# Shaping a nanobody against tubulin-specific chaperone A

The target is tubulin-specific chaperone A from Metschnikowia: MMAPSHLKVHTSALERLMKERTMYLKEVEEGSKQIEEMKLREAESYEIKKQEELVRESQRAIVAVDIKLEKEKKCLSDIILDYDGAESLEAAKDVLKRYEIVFGAR

The starting nanobody, numbered sequentially and not by an antibody scheme: QVQLVESGGGLVRTGGSLRLSCAASGSTNGGFAVKWYRQAPGLQREWIATIFSPDVTIYASSVEGRFTGSRENEETVYLYLNNLEPEDTAVYYCEVHLLRSGATYWGQGTQVTVSS

Here is the predicted structure of the unmutated complex.
Amino acid sequence: MMAPSHLKVHTSALERLMKERTMYLKEVEEGSKQIEEMKLREAESYEIKKQEELVRESQRAIVAVDIKLEKEKKCLSDIILDYDGAESLEAAKDVLKRYEIVFGAR
Amino acid sequence: QVQLVESGGGLVRTGGSLRLSCAASGSTNGGFAVKWYRQAPGLQREWIATIFSPDVTIYASSVEGRFTGSRENEETVYLYLNNLEPEDTAVYYCEVHLLRSGATYWGQGTQVTVSS
């Protein structure tokens, strides 16, 4: 079995990081809704603080993933720019398009 | 250092065409990719295209089929804007991404105005 190409390795790495980011964003959204509900029903402050810390952990994970995403995006861009092989670039183009949709709108 | 000059903006009627250029000069050894963005008043900046080479380009869905990126030479990239609509009115920016270093540079933008 042949090892995956440099192009394929970094395309897959960026795809995985994008999926991971989506997971953490969902955790932040769900946790934040739970905190709002807990405040409305006047849950004990320990319970609210514990849930708030879980959300902060997910927010910190997003920051870490975003650093890795930028690094992998730059690496993949360099591979495409320098590419002289025969493999299709369609998967790499697709994941970079998805990256730009997320990070190119501000 | 790299210096960018954007040009080609202007006033055009609906259905018209423009050619934007992004000329990069200076220390660009090893090549570069060009990204195009646009920003309309009061809206977020929108990525619209990335041009790596004449045959390797990526477009946002909002412009695909109407806009075409072209690499003229090692210094100049064009963006052809066809079938323009009033919604395409914006300041258009190019951003250069340098190979290896990953350094990025921005131009000052060029205004595109599409009248009905």

All structures and outcomes here are computed, not measured, and real binding may differ.

## The binder's loops and the target's helices

What do p.Val56Glu, p.His97Arg and p.Leu99Tyr together do to binding? The binder's Val56 rests on target Leu89, its His97 touches target Lys74 and hydrogen-bonds to Asp78, and its Leu99 lies against target Asp78, Leu81 and Asp82.

Predicted binding is greatly reduced, and no reliable pose emerges. A charge beside a leucine, or crowding by larger side chains, could be responsible. The starting design remains the parent, the design on which the next step builds.

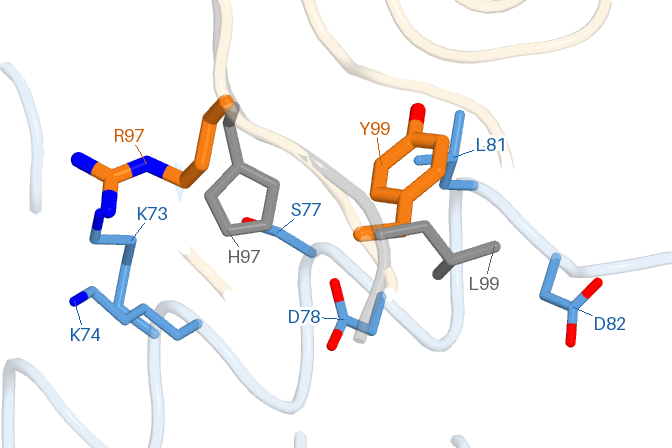
p.His97Arg and p.Leu99Tyr overlaid on the parent's pose near target Lys74, Asp78 and Leu81, with old side chains gray, new ones orange and target residues blue. These views use one predicted model apiece and draw its polar contacts as dashes; the discussion ignores those that don't recur across predictions.

Do p.Ile58Val, p.Leu99Ile and p.Arg100Lys give the target a stronger partner? The binder's Ile58 meets target Lys93, Leu96 and Lys97, its Leu99 covers target Asp78, Leu81 and Asp82, and its Arg100 forms a salt bridge with that Asp82.

No, a far weaker one is predicted, with no dependable placement, so the parent stays. Each swap preserves chemical character, which suggests that shape or reach matters somewhere among these positions.

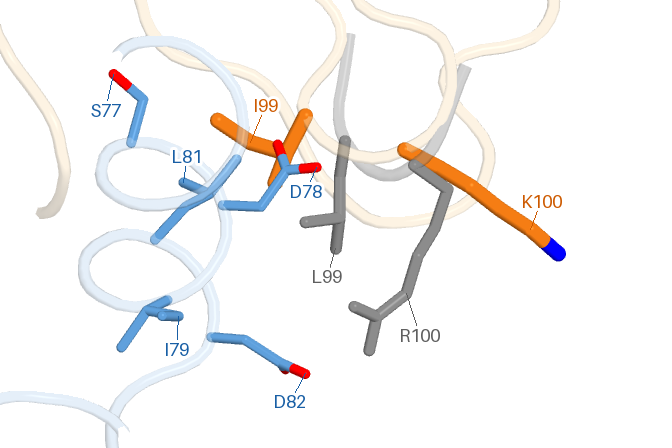
p.Leu99Ile and p.Arg100Lys overlaid on the parent's pose near target Asp78, Leu81 and Asp82.

With p.Gly31Arg, p.Phe32Tyr and p.Leu99Val, does the binder become less sticky? Its Gly31 has no steady contact, its Phe32 grazes target Leu81, and its Leu99 spans target Asp78, Leu81 and Asp82.

No, it is predicted to become stickier, and this is the new parent. Arg31 lies against target Leu81 and forms a salt bridge with Asp82. The binder's Tyr32 still grazes that leucine, while its Val99 keeps only target Asp78. Elsewhere, binder Ile58 leaves target Lys97, and binder His97 loses its hydrogen bond. Arginine plausibly suits a leucine beside an acid, offering a hydrocarbon stem and a positive tip, but the gain belongs to the whole set.

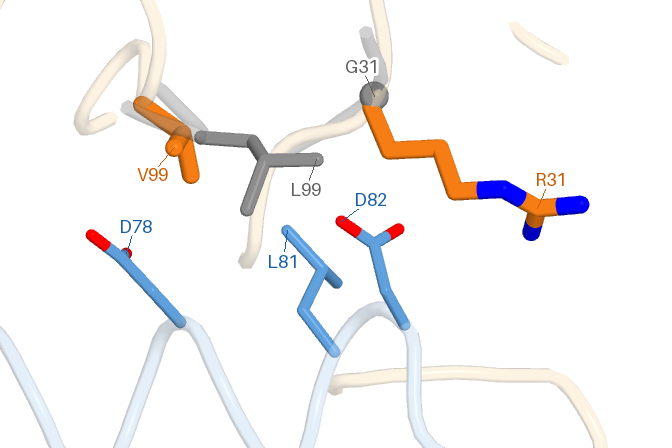
p.Leu99Val and p.Gly31Arg beside target Asp78, Leu81 and Asp82.

## Binder Lys35 and the CDR2 face

If we introduce p.Lys35Tyr, should we expect improvement? This CDR1 lysine forms a salt bridge with target Glu100 but sits near the like charge of target Lys73.

No, expect no meaningful change, and the parent is kept. The tyrosine touches both target residues and hydrogen-bonds to Lys73. These contacts and the relief from repulsion may roughly repay the lost salt bridge.

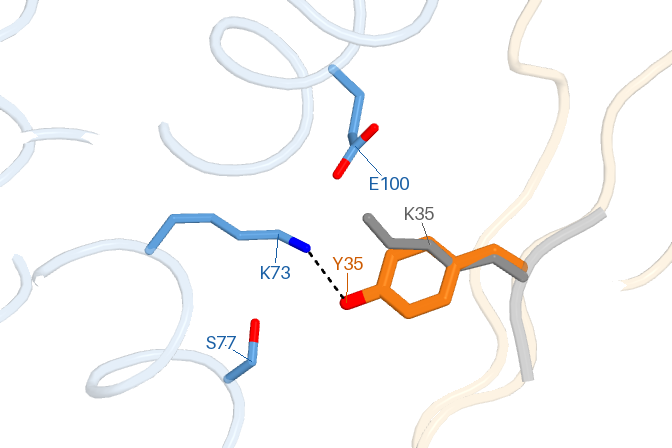
p.Lys35Tyr among target Lys73, Ser77 and Glu100.

How does p.Phe52Val affect binding? This CDR2 ring nestles against target Ser77, Ile80, Leu81 and Leu96.

Computed binding falls steeply, and the mutation is dropped. No trustworthy pose remains. Valine is hydrophobic too, but probably too short to cover this largely nonpolar patch.

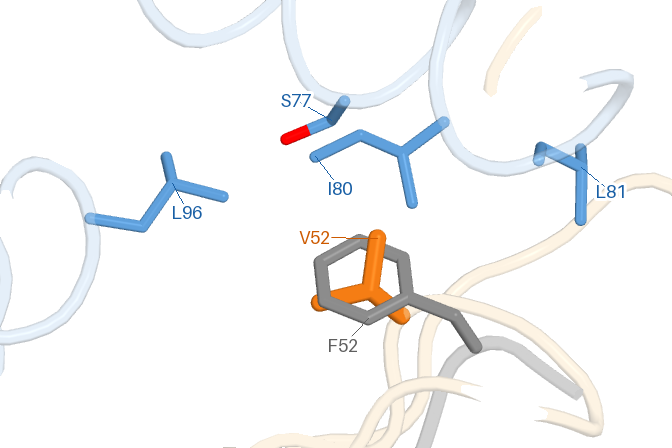
p.Phe52Val facing target Ser77, Ile80, Leu81 and Leu96.

Would p.Tyr32Phe, p.Phe52Glu and p.Ile58Leu make a stronger partner than the parent? The binder's Tyr32 brushes target Leu81, its Phe52 covers the same nonpolar patch, and its Ile58 touches target Lys93 and Leu96.

No, the prediction is a much weaker partner with no settled position, and it is set aside. Putting a carboxylate against hydrophobic side chains is the likeliest cost, although the other mutations may contribute.

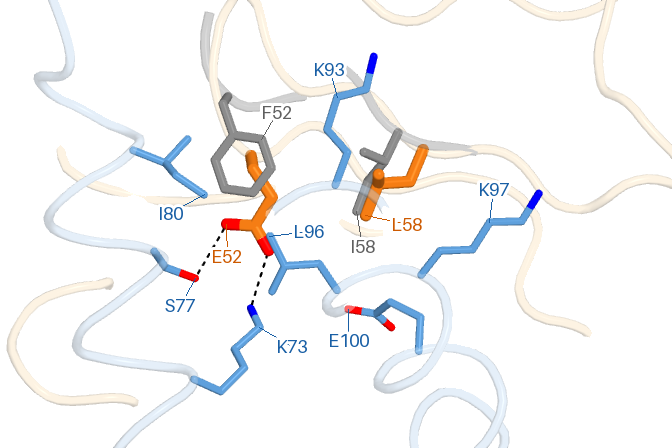
p.Phe52Glu and p.Ile58Leu near target Ser77, Ile80, Lys93 and Leu96.

Does p.Thr57Asn make the binder less sticky? This CDR2 threonine only skims target Lys93.

No, it is modelled as about equally sticky, so the parent keeps threonine. Asparagine skims the same lysine, and exchanging small polar groups at so marginal a contact apparently matters little.

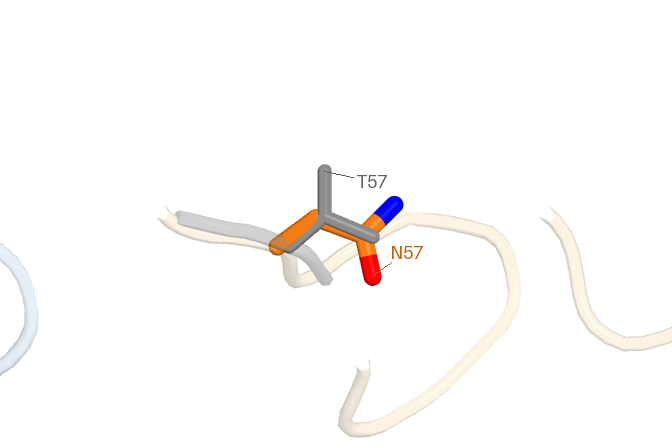
p.Thr57Asn, with no target residue close enough to draw.

## The margins of the interface

Should we expect p.Gly102Asn and p.Thr104Gly to improve the binder? Neither CDR3 residue is in steady contact with the target.

Yes, improvement is expected, and both mutations carry forward. The new residues make no steady contact at this step either, though binder Val99 now reaches target Leu81. Relocating a flexible glycine might let the loop settle differently, but direct contacts at the mutated sites do not explain the gain.

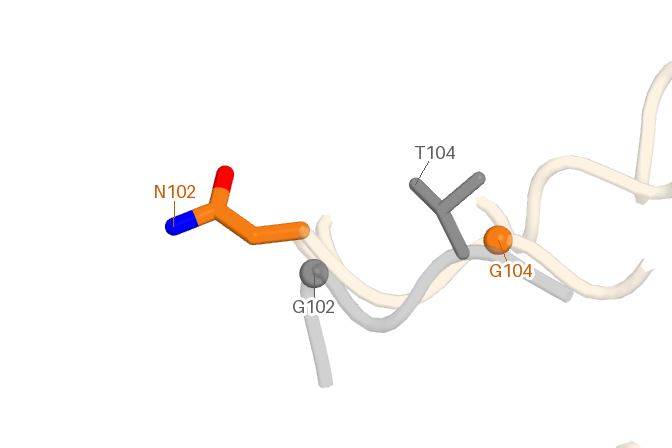
p.Gly102Asn and p.Thr104Gly, with no target residue near enough to show.

What is the consequence of p.Ala33Val for binding? This CDR1 alanine sits against target Leu81.

Predicted binding is enhanced, and the variant becomes the parent. Valine itself only grazes that leucine. However, binder Arg31 gains a salt bridge to target Asp78 and a hydrogen bond to its backbone, and binder His97 now hydrogen-bonds to target Lys73. In the framework, Tyr37 loses a hydrogen bond to target Arg106, and binder Arg45 loses its backbone-to-backbone bond there. A little extra bulk may reposition the loops in a worthwhile trade.

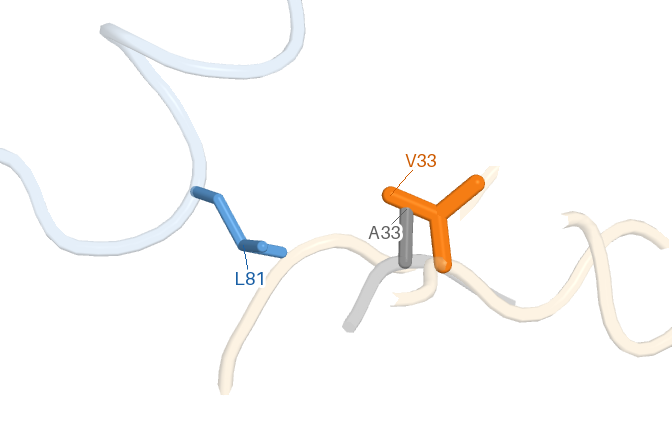
p.Ala33Val next to target Leu81.

Does p.Asn29Ser offer the target a stronger partner? This CDR1 asparagine has no lasting contact with it.

No, a far weaker one is predicted, without a credible pose, so asparagine stays. The contacts offer no explanation, though the residue may help shape the loop that carries Arg31.

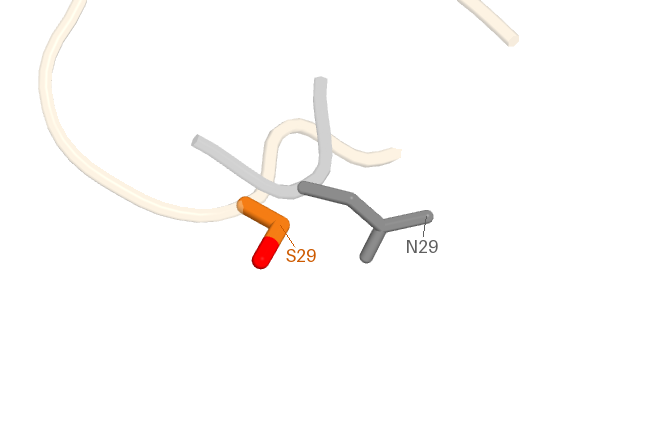
p.Asn29Ser overlaid on the parent's pose, with no target residue within drawing range.

Is the binder less sticky with p.Val34Ile and p.Thr57Ile? Its Val34 makes no steady target contact, and its Thr57 just brushes target Lys93.

Yes, much less sticky in the prediction, and neither mutation is kept. The binder's placement becomes uncertain. Added bulk might disturb its own packing, but the contacts cannot identify the cause.

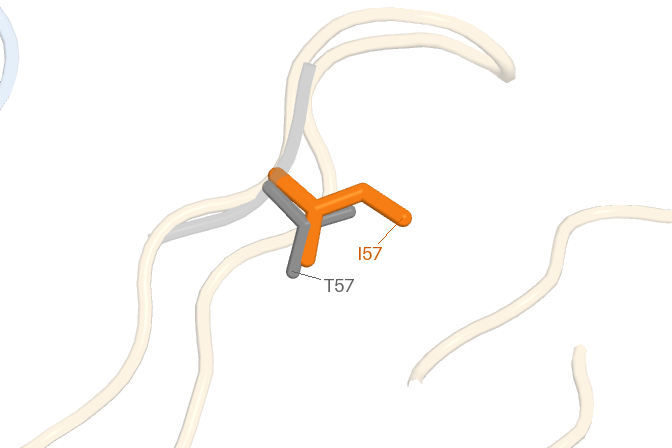
p.Thr57Ile overlaid on the parent's pose, with no target residue close enough to draw.

## The CDR2 edge and the other loops

If we introduce p.Val56Ile, p.Thr57Ile and p.His97Arg, should the binder improve? Its Val56 touches target Leu89, its Thr57 skims target Lys93, and its His97 hydrogen-bonds to target Lys73.

No, expect a steep decline, which leaves the parent in place. The binder adopts a different pose, with Ile56 on target Ala61, Ala64 and Val65. Its Ile57 has no steady contact, and its Arg97 lies near the positive target Lys50. Arginine may be unwelcome beside the lysine at the original site.

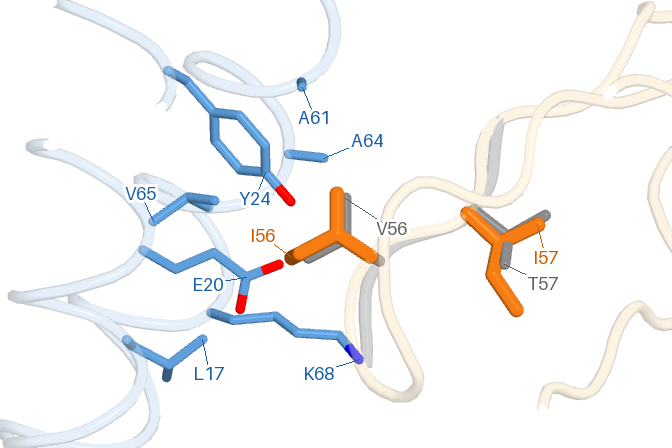
p.Val56Ile and p.Thr57Ile near target Ala61, Ala64 and Val65, with the parent overlaid on the new pose.

What happens to binding with p.Arg31Leu, p.Val33Trp and p.Thr57Trp? Binder Arg31 engages target Asp78, Leu81 and Asp82, while binder Val33 and Thr57 lightly touch target Leu81 and Lys93, respectively.

Modelled binding is sharply reduced, with no reliable pose, and the variant is discarded. Leucine cannot replace arginine's salt bridges, and the tryptophans may be too large for their surroundings.

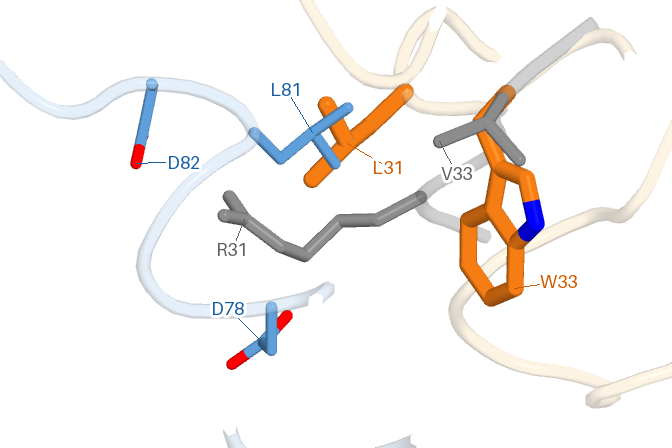
p.Arg31Leu and p.Val33Trp overlaid on the parent's pose beside target Asp78, Leu81 and Asp82.

Do p.Thr57Ile and p.Ala103Val produce a stronger partner? The binder's Thr57 grazes target Lys93, and its Ala103 in CDR3 has no steady contact.

No, the computed partner is far weaker and cannot be placed with confidence, so the parent stands. Isoleucine at position 57 keeps appearing in poor variants, but never alone, and the contacts leave this loss unexplained.

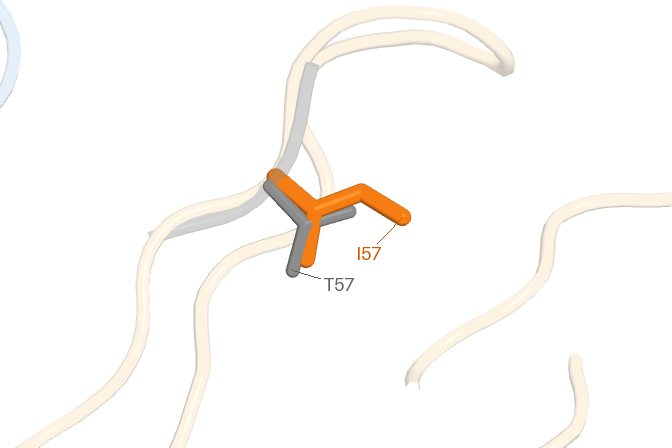
p.Thr57Ile overlaid on the parent's pose, with no target residue near enough to show.

## The target's charged stretch from Glu70 to Asp82

Does the binder lose stickiness with p.Arg31Tyr, p.Tyr32Arg and p.His97Asn? Its Arg31 pairs with target Asp78 and Asp82, its Tyr32 brushes target Leu81, and its His97 bonds to target Lys73.

Yes, it is predicted to be far less sticky, with no clear pose, and is not kept. An arginine moved one position along probably points the charge away from the acids, though losing the histidine could also matter.

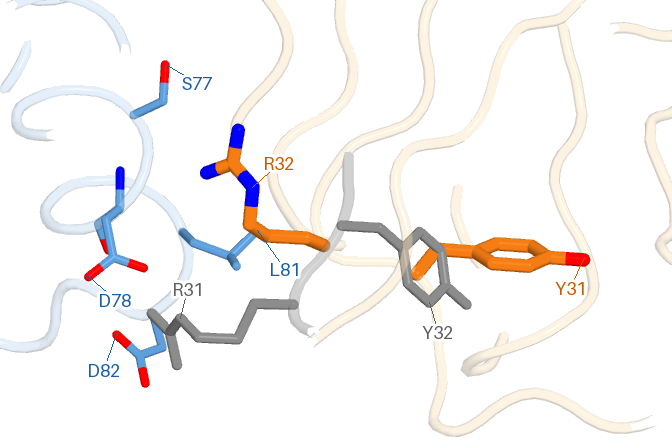
p.Tyr32Arg and p.Arg31Tyr overlaid on the parent's pose near target Asp78, Leu81 and Asp82.

Can we expect improvement from p.Arg31Gly, p.His97Arg and p.Val99Leu? Binder Arg31 holds the target's aspartates, binder His97 bonds to target Lys73, and binder Val99 rests on target Ser77 and Asp78.

No, expect a large decline, and the parent is unchanged. No convincing pose appears. Glycine gives up the salt bridges, and the new arginine may be repelled by the target's lysine.

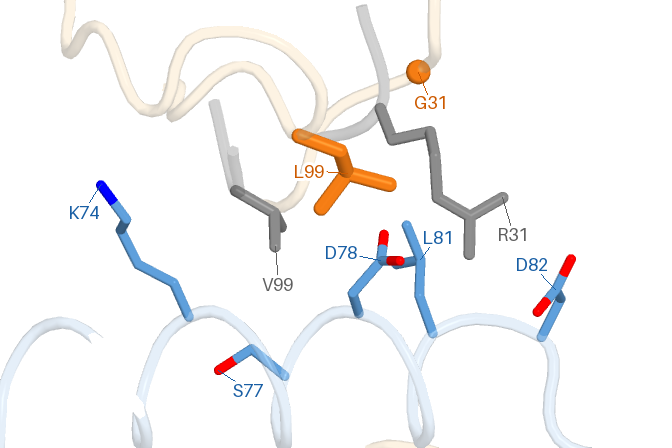
p.Val99Leu and p.Arg31Gly overlaid on the parent's pose near target Ser77, Asp78 and Asp82.

How does binding respond to p.Arg31Gly, p.His97Arg and p.Asn102Gly? The binder's Arg31 and His97 have the contacts just described. In this parent, its Asn102 hydrogen-bonds to target Glu70 and Lys73 and leans on Lys74.

Expected binding drops heavily, with no secure pose, and these mutations are left behind. Stripping polar contacts from both ends of this stretch is a plausible cause.

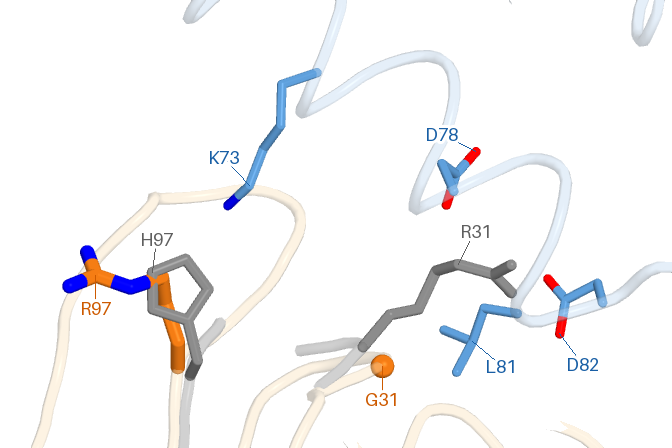
p.Arg31Gly and p.His97Arg with target Lys73, Asp78, Leu81 and Asp82.

Would p.Val99Gln and p.Arg100Phe give the target a stronger partner? Binder Val99 touches target Ser77 and Asp78, and binder Arg100 lies along that aspartate in a salt bridge.

No, a much weaker one is predicted, so the parent remains. The binder docks differently, with the glutamine on target Met23 and the phenylalanine on target Glu27. Losing a positive charge may loosen its hold on the acidic site.

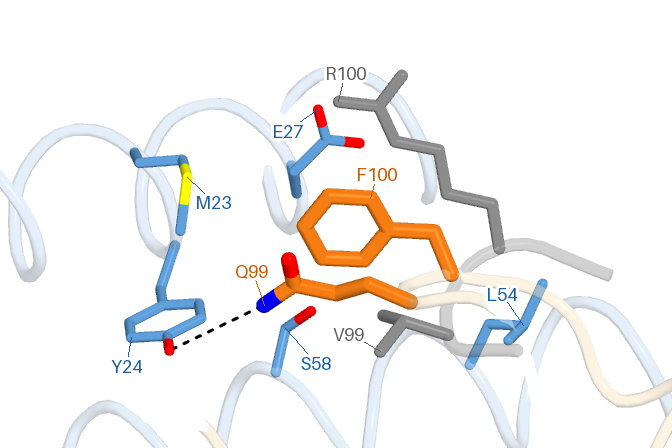
p.Val99Gln and p.Arg100Phe near target Met23 and Glu27, with the parent overlaid on the new pose.

With p.Arg31Gly, p.Asp55Asn and p.His97Arg, does the binder become less sticky? Its Arg31 engages target Asp78, Leu81 and Asp82, its Asp55 has no steady contact, and its His97 bonds to target Lys73.

Yes, far less sticky by prediction, and the parent is retained. The pose shifts, Gly31 and Asn55 make no steady contact, and Arg97 sits near the like charge of target Lys73. The binder also loses the Ser61 hydrogen bond to target Lys97, the Val99 contact with target Ser77 and the Arg100 salt bridge to target Asp78. Lost attraction and added repulsion probably combine.

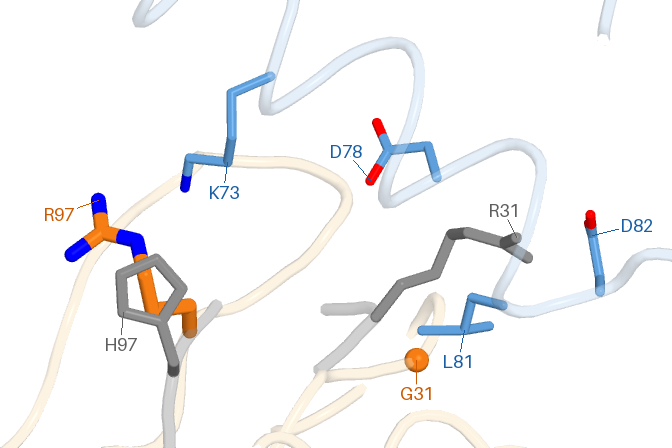
p.Arg31Gly and p.His97Arg near target Lys73, Asp78, Leu81 and Asp82.

## The whole interface

The best design carries p.Gly31Arg, p.Phe32Tyr, p.Ala33Val, p.Leu99Val, p.Gly102Asn and p.Thr104Gly. It is predicted to bind far better than the start, with moderate confidence in the modelled interface.

Its sequence is: QVQLVESGGGLVRTGGSLRLSCAASGSTNGRYVVKWYRQAPGLQREWIATIFSPDVTIYASSVEGRFTGSRENEETVYLYLNNLEPEDTAVYYCEVHLVRSNAGYWGQGTQVTVSS

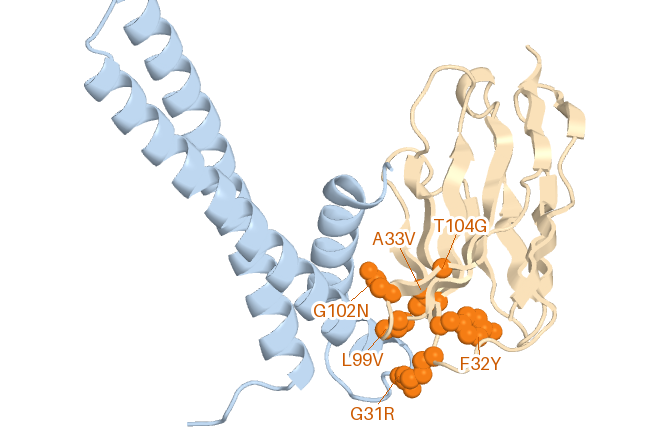
The final complex, with the target pale blue, the binder pale orange and side chains that differ from the start as orange spheres.

The predictions favor a large hydrophobic ring at binder position 52, over target Ser77, Ile80 and Leu81. Alongside it, the binder's aliphatic Val56 meets target Leu89 and its Ile58 meets target Lys93 and Leu96. The framework adds contacts that no step varies, with Trp47, Ser61 and Glu64 gathering around target Lys97.

They also favor arginines at binder positions 31 and 100 facing the target's acidic Asp78 and Asp82 patch, with compact valines at binder positions 33 and 99. Near target Lys73, the favored design uses hydrogen-bonding side chains, binder His97 and Asn102, while position 35 accepts lysine or tyrosine.

The clearest things to avoid in the binder are shrinking Phe52 to valine and replacing Asn29 with serine, since each alone causes a large predicted loss. Removing Arg31 or Arg100, putting arginine at 97, or placing a bulky hydrophobic residue at 57 also looks unfavorable, although that evidence comes only from combined mutations.